What a nanobody needs to hold a DUF4325 domain: a lecture in variants

The target is a DUF4325 domain-containing protein from Bacillaceae, possibly one domain of it: MRAPMAQWGTALTERDLGREIRTHFLDSLSLDNTIVVDFANVEMINSSFADELFAKLIAEVGASKVRAKVKLVNTSPVIKIIINEAIFTRSKMPAK

The binder is a nanobody of 121 residues, and it starts as this sequence: QVQLVESGGGLVQAGGSLRLSCAASGYTGSIFIVGWFRQAPGKEREGVAAMDLRRGETLYADSVKGRFTISRDKGKNTVYLQMDSLKPEDTATYYCAAYYAVPGGNSAVQWGQGTQVTVSS

Structure prediction before any mutation:
């Protein structure tokens, strides 16, 4: 599966959008597919979008599967740091 | 709310240097990531450099690695972009963006108004 993120805009900042895309990624992963997430022409994301799409994906299917099956390409430095921060922040959340 | 003011832009000869500043005010204690972006006429805005203020990680676009350095002044709520070995293709409006925590585990982003950098041959 290839996901050109710019099909949803140059700035991706909405939790509902992140959740919707995560549903598509979950469906693709259930079929044992690799996902190429393409950030070409995406200027910006925020932490809420990154948490909904990536951090919650890891929480649901596990880091090993995401690392093996989900590939990010054409990420800007800010986009990559935001994704890394969102993953780190959710990994530190207590169960309560 | 966070307010951002960029400064340090201007006209410089190719091979020269500039240092951009992004000064933050307001609820600055919740800022956890700062990024630098640029937009040249007729082009999309692109990310140039970013710093995670909590973890200390820095990342750069390939086009500026080795020439640009992002740094911070811990005491002044200011992030810098040192731009060395400037080329005409670095000509753009440069923006900073700050990512800050808001209640409920969410985050928000604030943009500066931009500062012009012009590199002449």
């Amino acid at each position: 599966m290839r996901a050109p993120m710019a099909q949803w805009g140059t700035a991706l900042t909405e939790r509902d959008l992140g959740r919707e895309i995560r549903t598509h990624f979950l469906d693709s992963l259930s079929l044992d597919n690799t996902i190429v997430v393409d950030f070409a022409n995406v200027e910006m994301i925020n932490s809420s979008f990154a948490d909904e799409l990536f951090a919650k994906l890891i929480a649901e299917v596990g880091a090993s599967k995401v690392r093996a099956k989900v590939k990010l390409v054409n990420t800007s430095p800010v986009i990559k740091i935001i994704i890394n921060e969102a993953i780190f922040t959710r990994s530190k959340m207590p169960a309560k | 709310q966070v307010q951002l003011v960029e400064s340090g832009g201007g006209l410089v000869q190719a091979g020269g240097s500039l240092r951009l500043s992004c000064a933050a005010s307001g609820y600055t204690g919740s800022i956890f990531i700062v990024g630098w972006f640029r937009q040249a006429p007729g082009k999309e805005r692109e990310g140039v450099a970013a710093m995670d203020l909590r973890r200390g990680e820095t990342l750069y676009a390939d086009s500026v690695k080795g020439r640009f350095t992002i740094s911070r002044d811990k005491g002044k709520n200011t992030v810098y972009l040192q731009m060395d070995s400037l080329k005409p293709e670095d000509t753009a409006t440069y923006y900073c963006a700050a990512y800050y925590a808001v209640p409920g585990g969410n985050s928000a982003v604030q943009w500066g108004q931009g500062t012009q950098v012009t590199v002449s041959s």

The site on the target combines a loop, Glu43 to Asn46, with helical residues: Arg15, Ser47 and Ser48, then a stretch from Pro77 to Thr89. It offers greasy side chains (Met44, Val78, Ile81, Ile82) beside acidic ones (Glu43, Glu85). Every structure here is a model and every effect on binding a computed estimate; none of it has been tested at the bench. Each variant is compared with the parent, the best design so far.

Q: Start in CDR3 of the binder, at Val109. Evaluate V109I, which adds one carbon to a greasy side chain: better binder, worse binder, or equivalent?

A: Equivalent, by prediction, so the parent stays as it was. Neither Val109 nor Ile109 is placed reliably against the target, so there are no contacts to reason from. The edit itself is mild, since both side chains are branched and hydrophobic.

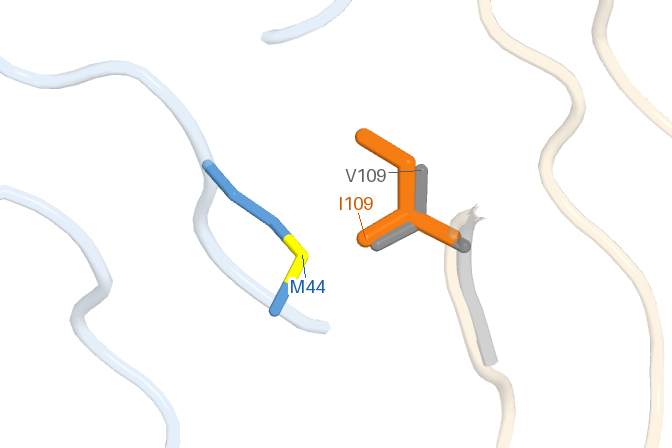
Close-up of V109I, with the old binder laid onto the new pose: old side chain gray, new one orange, and the target's Met44 blue. Here and below, any dashes link polar atoms that lie close in one sampled model; a bond that most other predictions lack is treated as absent in the text.

Q: Move to CDR2. Does M51D, which swaps a long hydrophobic side chain for a short, negatively charged one, strengthen or weaken the complex with the target?

A: It is predicted to weaken it, and the parent is kept. The model gives no dependable position for residue 51 before or after the edit. The change in character is drastic, but the contacts cannot say why it costs anything.

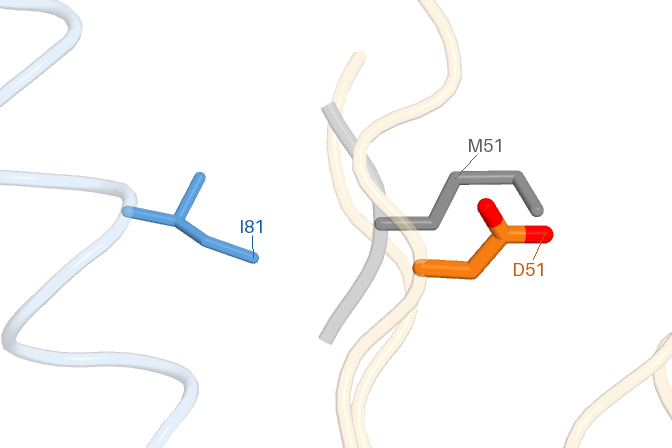
Close-up of M51D, with the target's Ile81 drawn.

Q: Back in CDR3, Y99F removes only the hydroxyl of a tyrosine and keeps the ring. Hypothetically, would it make this binder worse at binding the target or better?

A: Worse, the prediction says, and Tyr99 stays in the parent. The loss might suggest that the hydroxyl matters, but with no trustworthy pose on either side of the edit, that remains a guess.

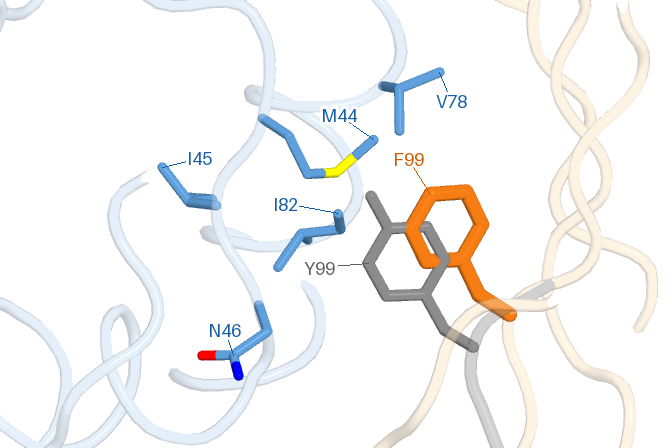
Close-up of Y99F, with the target's Met44, Ile45, Asn46, Val78 and Ile82 drawn.

Q: Gly35 sits in CDR1 and has no side chain at all. Evaluate G35F, which puts a large aromatic ring there: better binder, worse binder, or equivalent?

A: A worse binder, as modelled, so Gly35 remains. Once more the interface is not defined well enough to explain the result. Glycine to phenylalanine is about as large a jump in size as a single edit allows, and bulk may be the trouble.

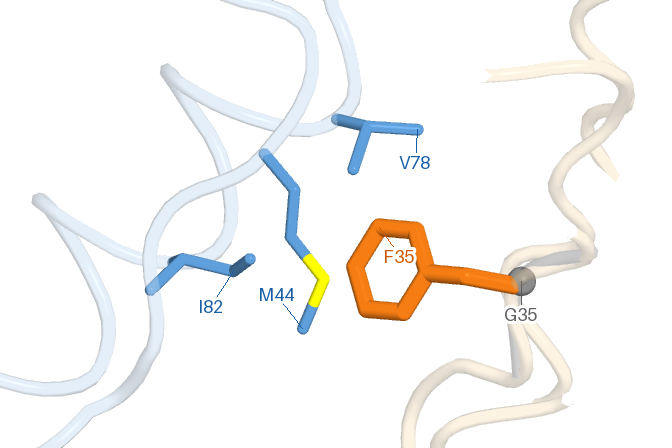
Close-up of G35F, with the old binder laid onto the new pose and the target's Met44, Val78 and Ile82 drawn.

Q: Ala50 is a small residue in CDR2. Does A50V, a modest gain in hydrophobic bulk, strengthen or weaken the complex with the target?

A: The computed answer is that it weakens it, and the parent keeps Ala50. No reliable contacts are available for either residue. Keep the position in mind, though: even a little extra size is unfavorable here.

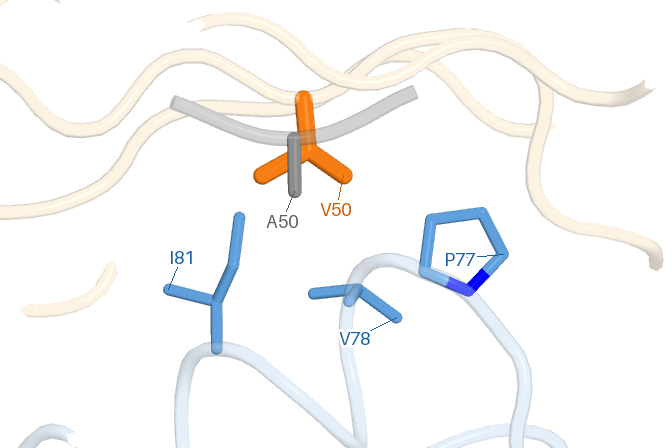
Close-up of A50V, with the target's Pro77, Val78 and Ile81 drawn.

Q: Next to Val109 in CDR3 is Ala108. Hypothetically, would A108K, which trades a small neutral side chain for a long positive one, make this binder worse at binding the target or better?

A: Better, according to the prediction, and A108K joins the parent. Lys108 nevertheless makes no lasting contact with the target, so the gain cannot be credited to a particular bond. A positive charge may help at longer range near an acidic site, but that is only a possibility.

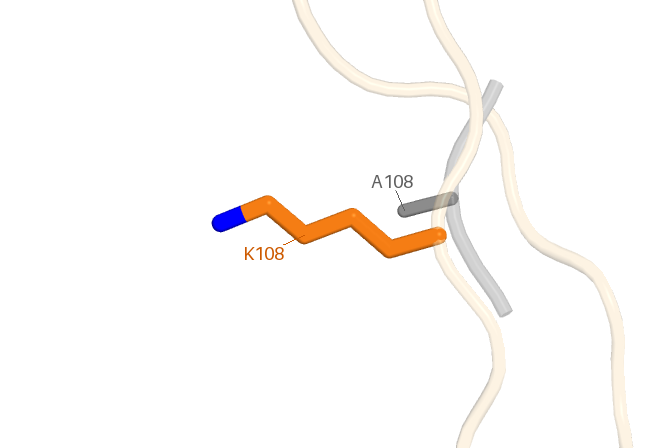
Close-up of A108K, with no target residue close enough to be drawn.

Q: Evaluate D52S in CDR2, which replaces a negatively charged side chain with a small, neutral, polar one: better binder, worse binder, or equivalent?

A: A far better binder, by prediction, so D52S is carried forward. Asp52 already touches the target's Ile81. Ser52 keeps that contact and adds a hydrogen bond to Glu85, while the binder's Arg55 gains a salt bridge with Glu85 and contact with Asn84. A likely reason is charge: aspartate would sit close to another acid, and serine does not repel it.

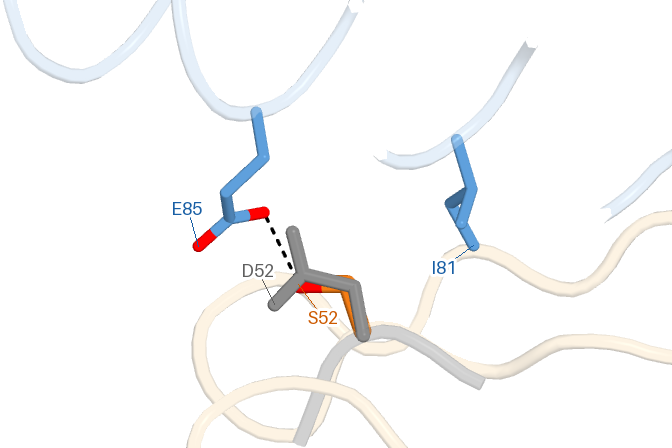
Close-up of D52S, with the target's Ile81 and Glu85 drawn.

Q: Does N106G, which strips the amide side chain from a CDR3 residue, strengthen or weaken the complex with the target?

A: It is expected to weaken it, and Asn106 stays. In the parent, Asn106 hydrogen-bonds to the target's Ser48; Gly106 only grazes that residue. The binder's Ala61 also loses its contact with Pro77. Glycine has no side chain with which to replace the lost hydrogen bond, which probably accounts for part of the cost.

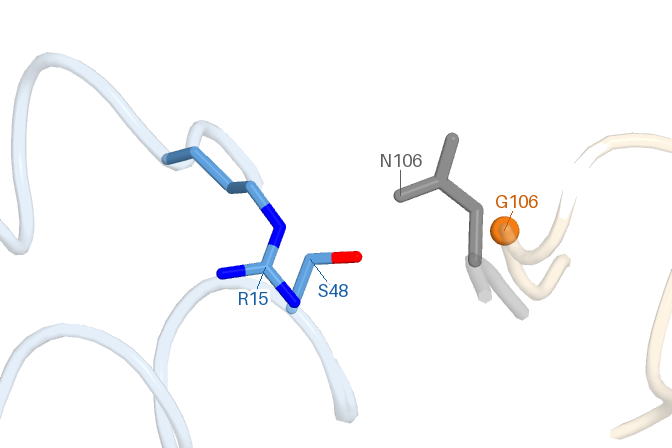
Close-up of N106G, with the target's Arg15 and Ser48 drawn.

Q: Return to position 99. Hypothetically, would Y99P, which gives up the aromatic ring for a compact, rigid residue, make this binder worse at binding the target or better?

A: Neither, as far as the model can tell, so the parent is unchanged. Tyr99 rests against the target's Met44, Val78 and Ile82, whereas Pro99 touches Asn46. Elsewhere on the binder, Phe37 gains Met44, Ser107 gains Asn46 and Trp111 gains Glu43, but Phe32 loses Glu85, Ser52 loses Ile81 and Arg55 loses Asn84. The gains and losses plausibly offset each other.

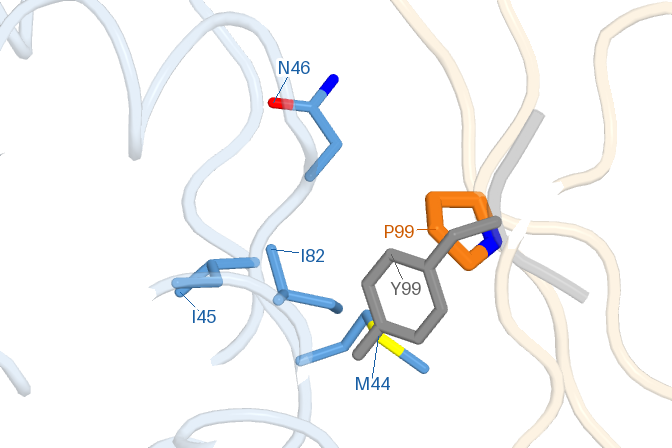
Close-up of Y99P, with the old binder laid onto the new pose and the target's Met44, Ile45, Asn46 and Ile82 drawn.

Q: Arg55 lies in CDR2. Evaluate R55Y, which exchanges a positive charge for an aromatic ring with a hydroxyl: better binder, worse binder, or equivalent?

A: A far worse binder is predicted, and Arg55 is retained. The arginine contacts the target's Asn84, Glu85 and Phe88 and forms a salt bridge with Glu85. Tyr55 still meets Glu85 and Phe88 and gains a hydrogen bond to Thr89, but it has no charge to pair with the acid. That is the likeliest reason, although Arg45, Ser52 and Ala61 of the binder also lose contacts.

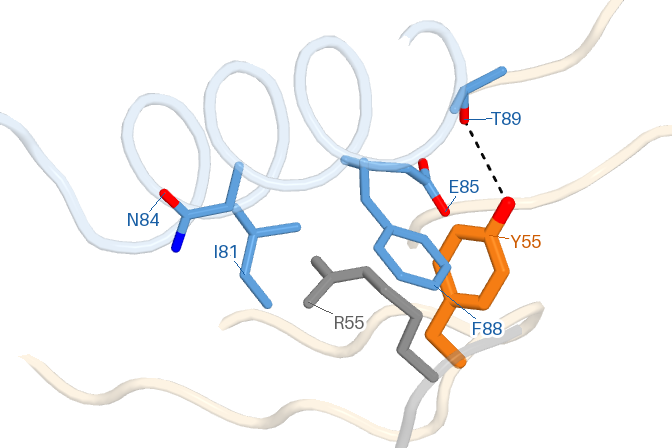
Close-up of R55Y, with the target's Ile81, Asn84, Glu85, Phe88 and Thr89 drawn.

Q: Does L59M, a swap of one hydrophobic CDR2 side chain for a more flexible one, strengthen or weaken the complex with the target?

A: It weakens it by a large margin, in the model's estimate, so Leu59 stays. Yet Leu59 and Met59 touch the same target residues: Pro77, Lys80 and Ile81. Phe32, Ser52 and Arg55 of the binder lose the same contacts that they lose in Y99P, which comes out level with the parent. The contacts therefore leave the size of this drop unexplained.

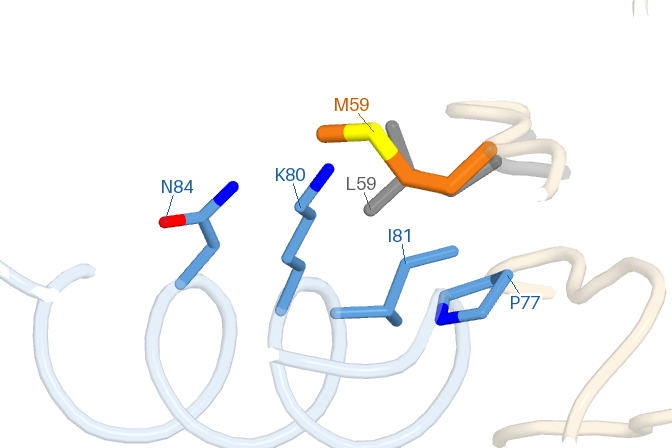
Close-up of L59M, with the target's Pro77, Lys80, Ile81 and Asn84 drawn.

Q: Beside Arg55 is Arg54. Hypothetically, would R54T, which replaces a long charged side chain with a short polar one, make this binder worse at binding the target or better?

A: Much worse, by prediction, and the parent keeps Arg54. That arginine forms a salt bridge with the target's Glu85 and a hydrogen bond to Thr89. Thr54 manages only a hydrogen bond to Glu85. As at position 55, losing a positive charge opposite Glu85 is the probable cause.

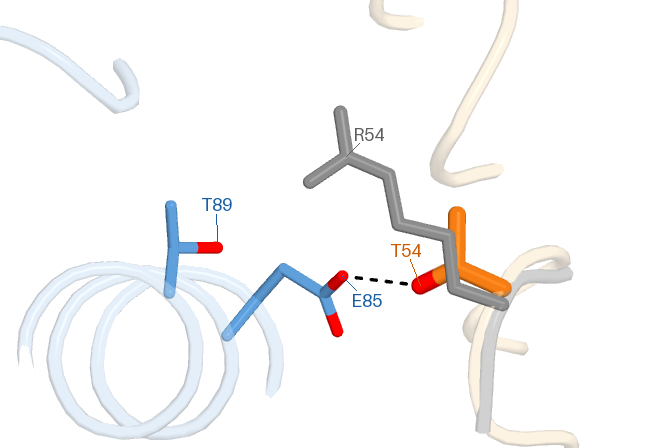
Close-up of R54T, with the target's Glu85 and Thr89 drawn.

Q: Ala50 again. Evaluate A50E, which brings in a side chain both larger and negatively charged: better binder, worse binder, or equivalent?

A: A far worse binder, as computed, so the edit is dropped. Ala50 lies against the target's Pro77, Val78 and Ile81, and with Glu50 the model no longer finds a pose it can trust. A charged group is poorly suited to such a greasy patch, and its size may add to the problem.

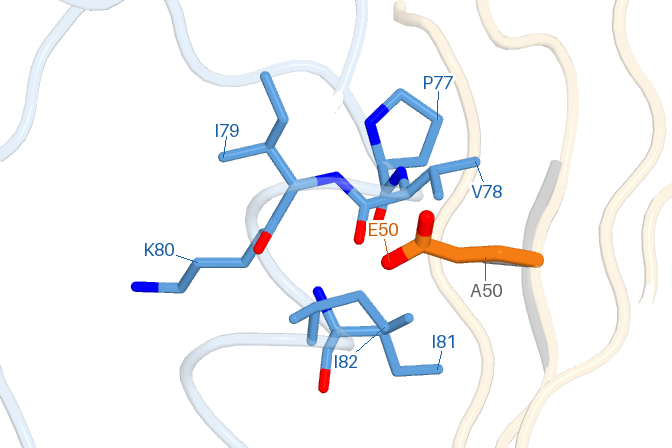
Close-up of A50E, with the variant laid onto the earlier design's pose and the target's Pro77, Val78, Ile79, Lys80, Ile81 and Ile82 drawn.

Q: What if the larger residue is hydrophobic? Does A50M strengthen or weaken the complex with the target?

A: The prediction is that it weakens it, and Ala50 remains. Met50 still touches Pro77, Val78 and Ile81, but the binder's Arg45 loses its salt bridge with Glu43, Glu57 loses Ile81 and Ala61 loses Pro77. The binder's Glu44 also ends up near Glu43, a like charge. Extra size at position 50 is a reason that fits valine, glutamate and methionine alike.

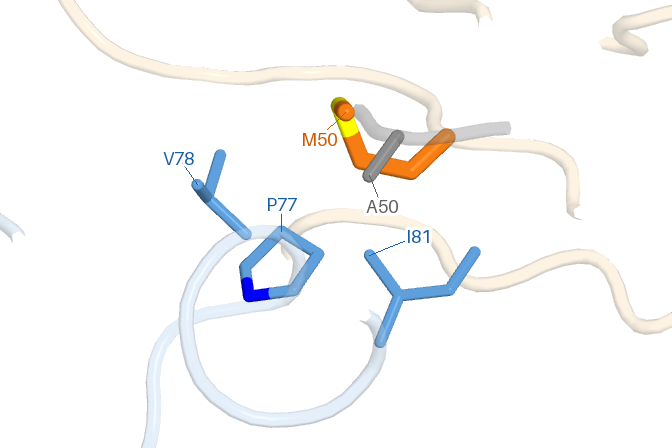
Close-up of A50M, with the target's Pro77, Val78 and Ile81 drawn.

Q: Position 99 once more. Hypothetically, would Y99D, which puts a short, negatively charged side chain in place of the ring, make this binder worse at binding the target or better?

A: Far better, the model predicts, and Y99D enters the parent. The ring's contacts with Met44, Val78 and Ile82 go. In their place, Asp99 touches Asn46 and hydrogen-bonds to both the side chain and the backbone of Ser47. The backbone of the binder's Ser107 adds hydrogen bonds to Asn46 and Ser48, and Phe37 gains Met44, while Asn106 loses Ser48. The new bonds to Ser47 are a likely source of the gain, since neither phenylalanine nor proline has a side chain able to make them.

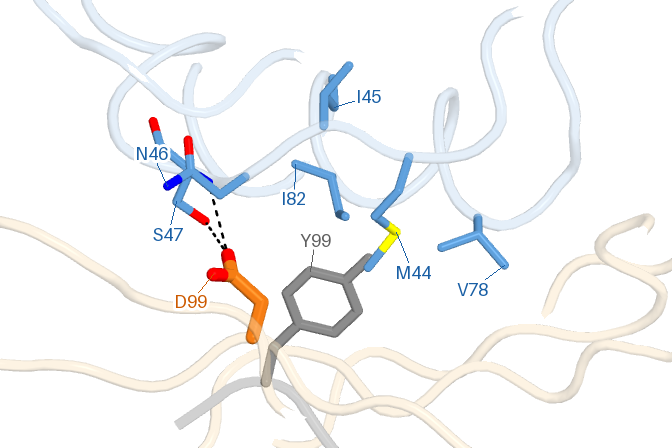
Close-up of Y99D, with the target's Met44, Ile45, Asn46, Ser47, Val78 and Ile82 drawn.

Q: Last, CDR1. Evaluate I33T, which turns a hydrophobic side chain into a smaller, partly polar one: better binder, worse binder, or equivalent?

A: Equivalent, in the prediction, so Ile33 stays. Ile33 touches the target's Ile81, Ile82 and Glu85; Thr33 keeps the two isoleucines. Asp99 gains Ile82, while Phe37, Ser52 and Ala61 of the binder lose Met44, Ile81 and Pro77. Those losses would suggest a penalty, so the contacts do not fully explain the tie.

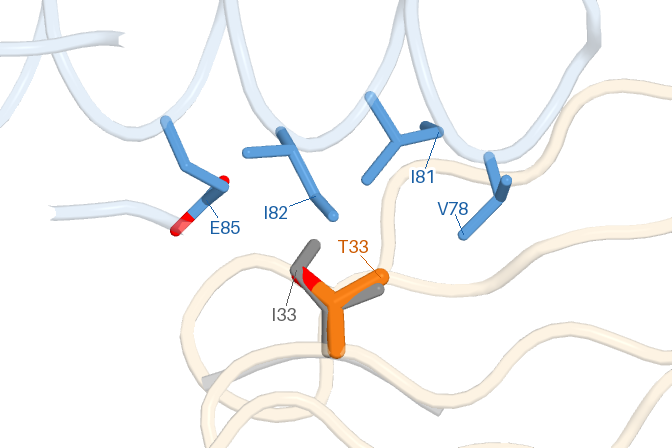
Close-up of I33T, with the target's Val78, Ile81, Ile82 and Glu85 drawn.

The best design overall is the parent as it now stands, carrying A108K, D52S and Y99D, and it is predicted to bind far better than the starting sequence: QVQLVESGGGLVQAGGSLRLSCAASGYTGSIFIVGWFRQAPGKEREGVAAMSLRRGETLYADSVKGRFTISRDKGKNTVYLQMDSLKPEDTATYYCAADYAVPGGNSKVQWGQGTQVTVSS

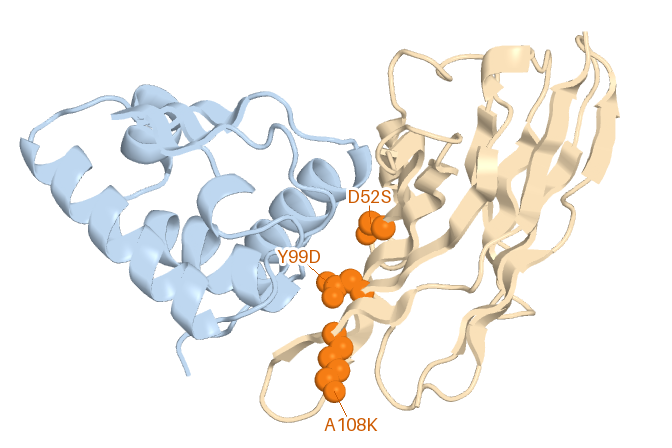
The whole final complex, with the target pale blue, the binder pale orange, and the side chains that differ from the start shown as orange spheres.

So what does this target want from a binder? The predictions favor positive charge facing Glu85: Arg54 and Arg55 both form salt bridges with it, and replacing either is costly. At position 52 they favor a small, neutral, polar residue such as serine over an acid. Position 50, against Pro77, Val78 and Ile81, should stay small, since every larger residue tried there does worse. Leucine suits position 59, though why methionine does so poorly is unclear.

In CDR3, the predictions favor a short side chain at position 99 that can hydrogen-bond to Ser47, as aspartate does; tyrosine and proline fall well behind it, and phenylalanine did worse than tyrosine in the starting design. Asn106 earns its place through polar contact, with Ser48 in the earlier parent and Arg15 in the final model. Lys108 helps for reasons the contacts do not show.

Some positions are forgiving: isoleucine or threonine at 33 and, in the starting design, valine or isoleucine at 109 come out level. What the predictions advise against is bulk at 50 or 35, an acid at 50, 51 or 52, and the loss of either arginine. The advice on 35 and 51 is the least certain, because it rests on single edits without a reliable pose.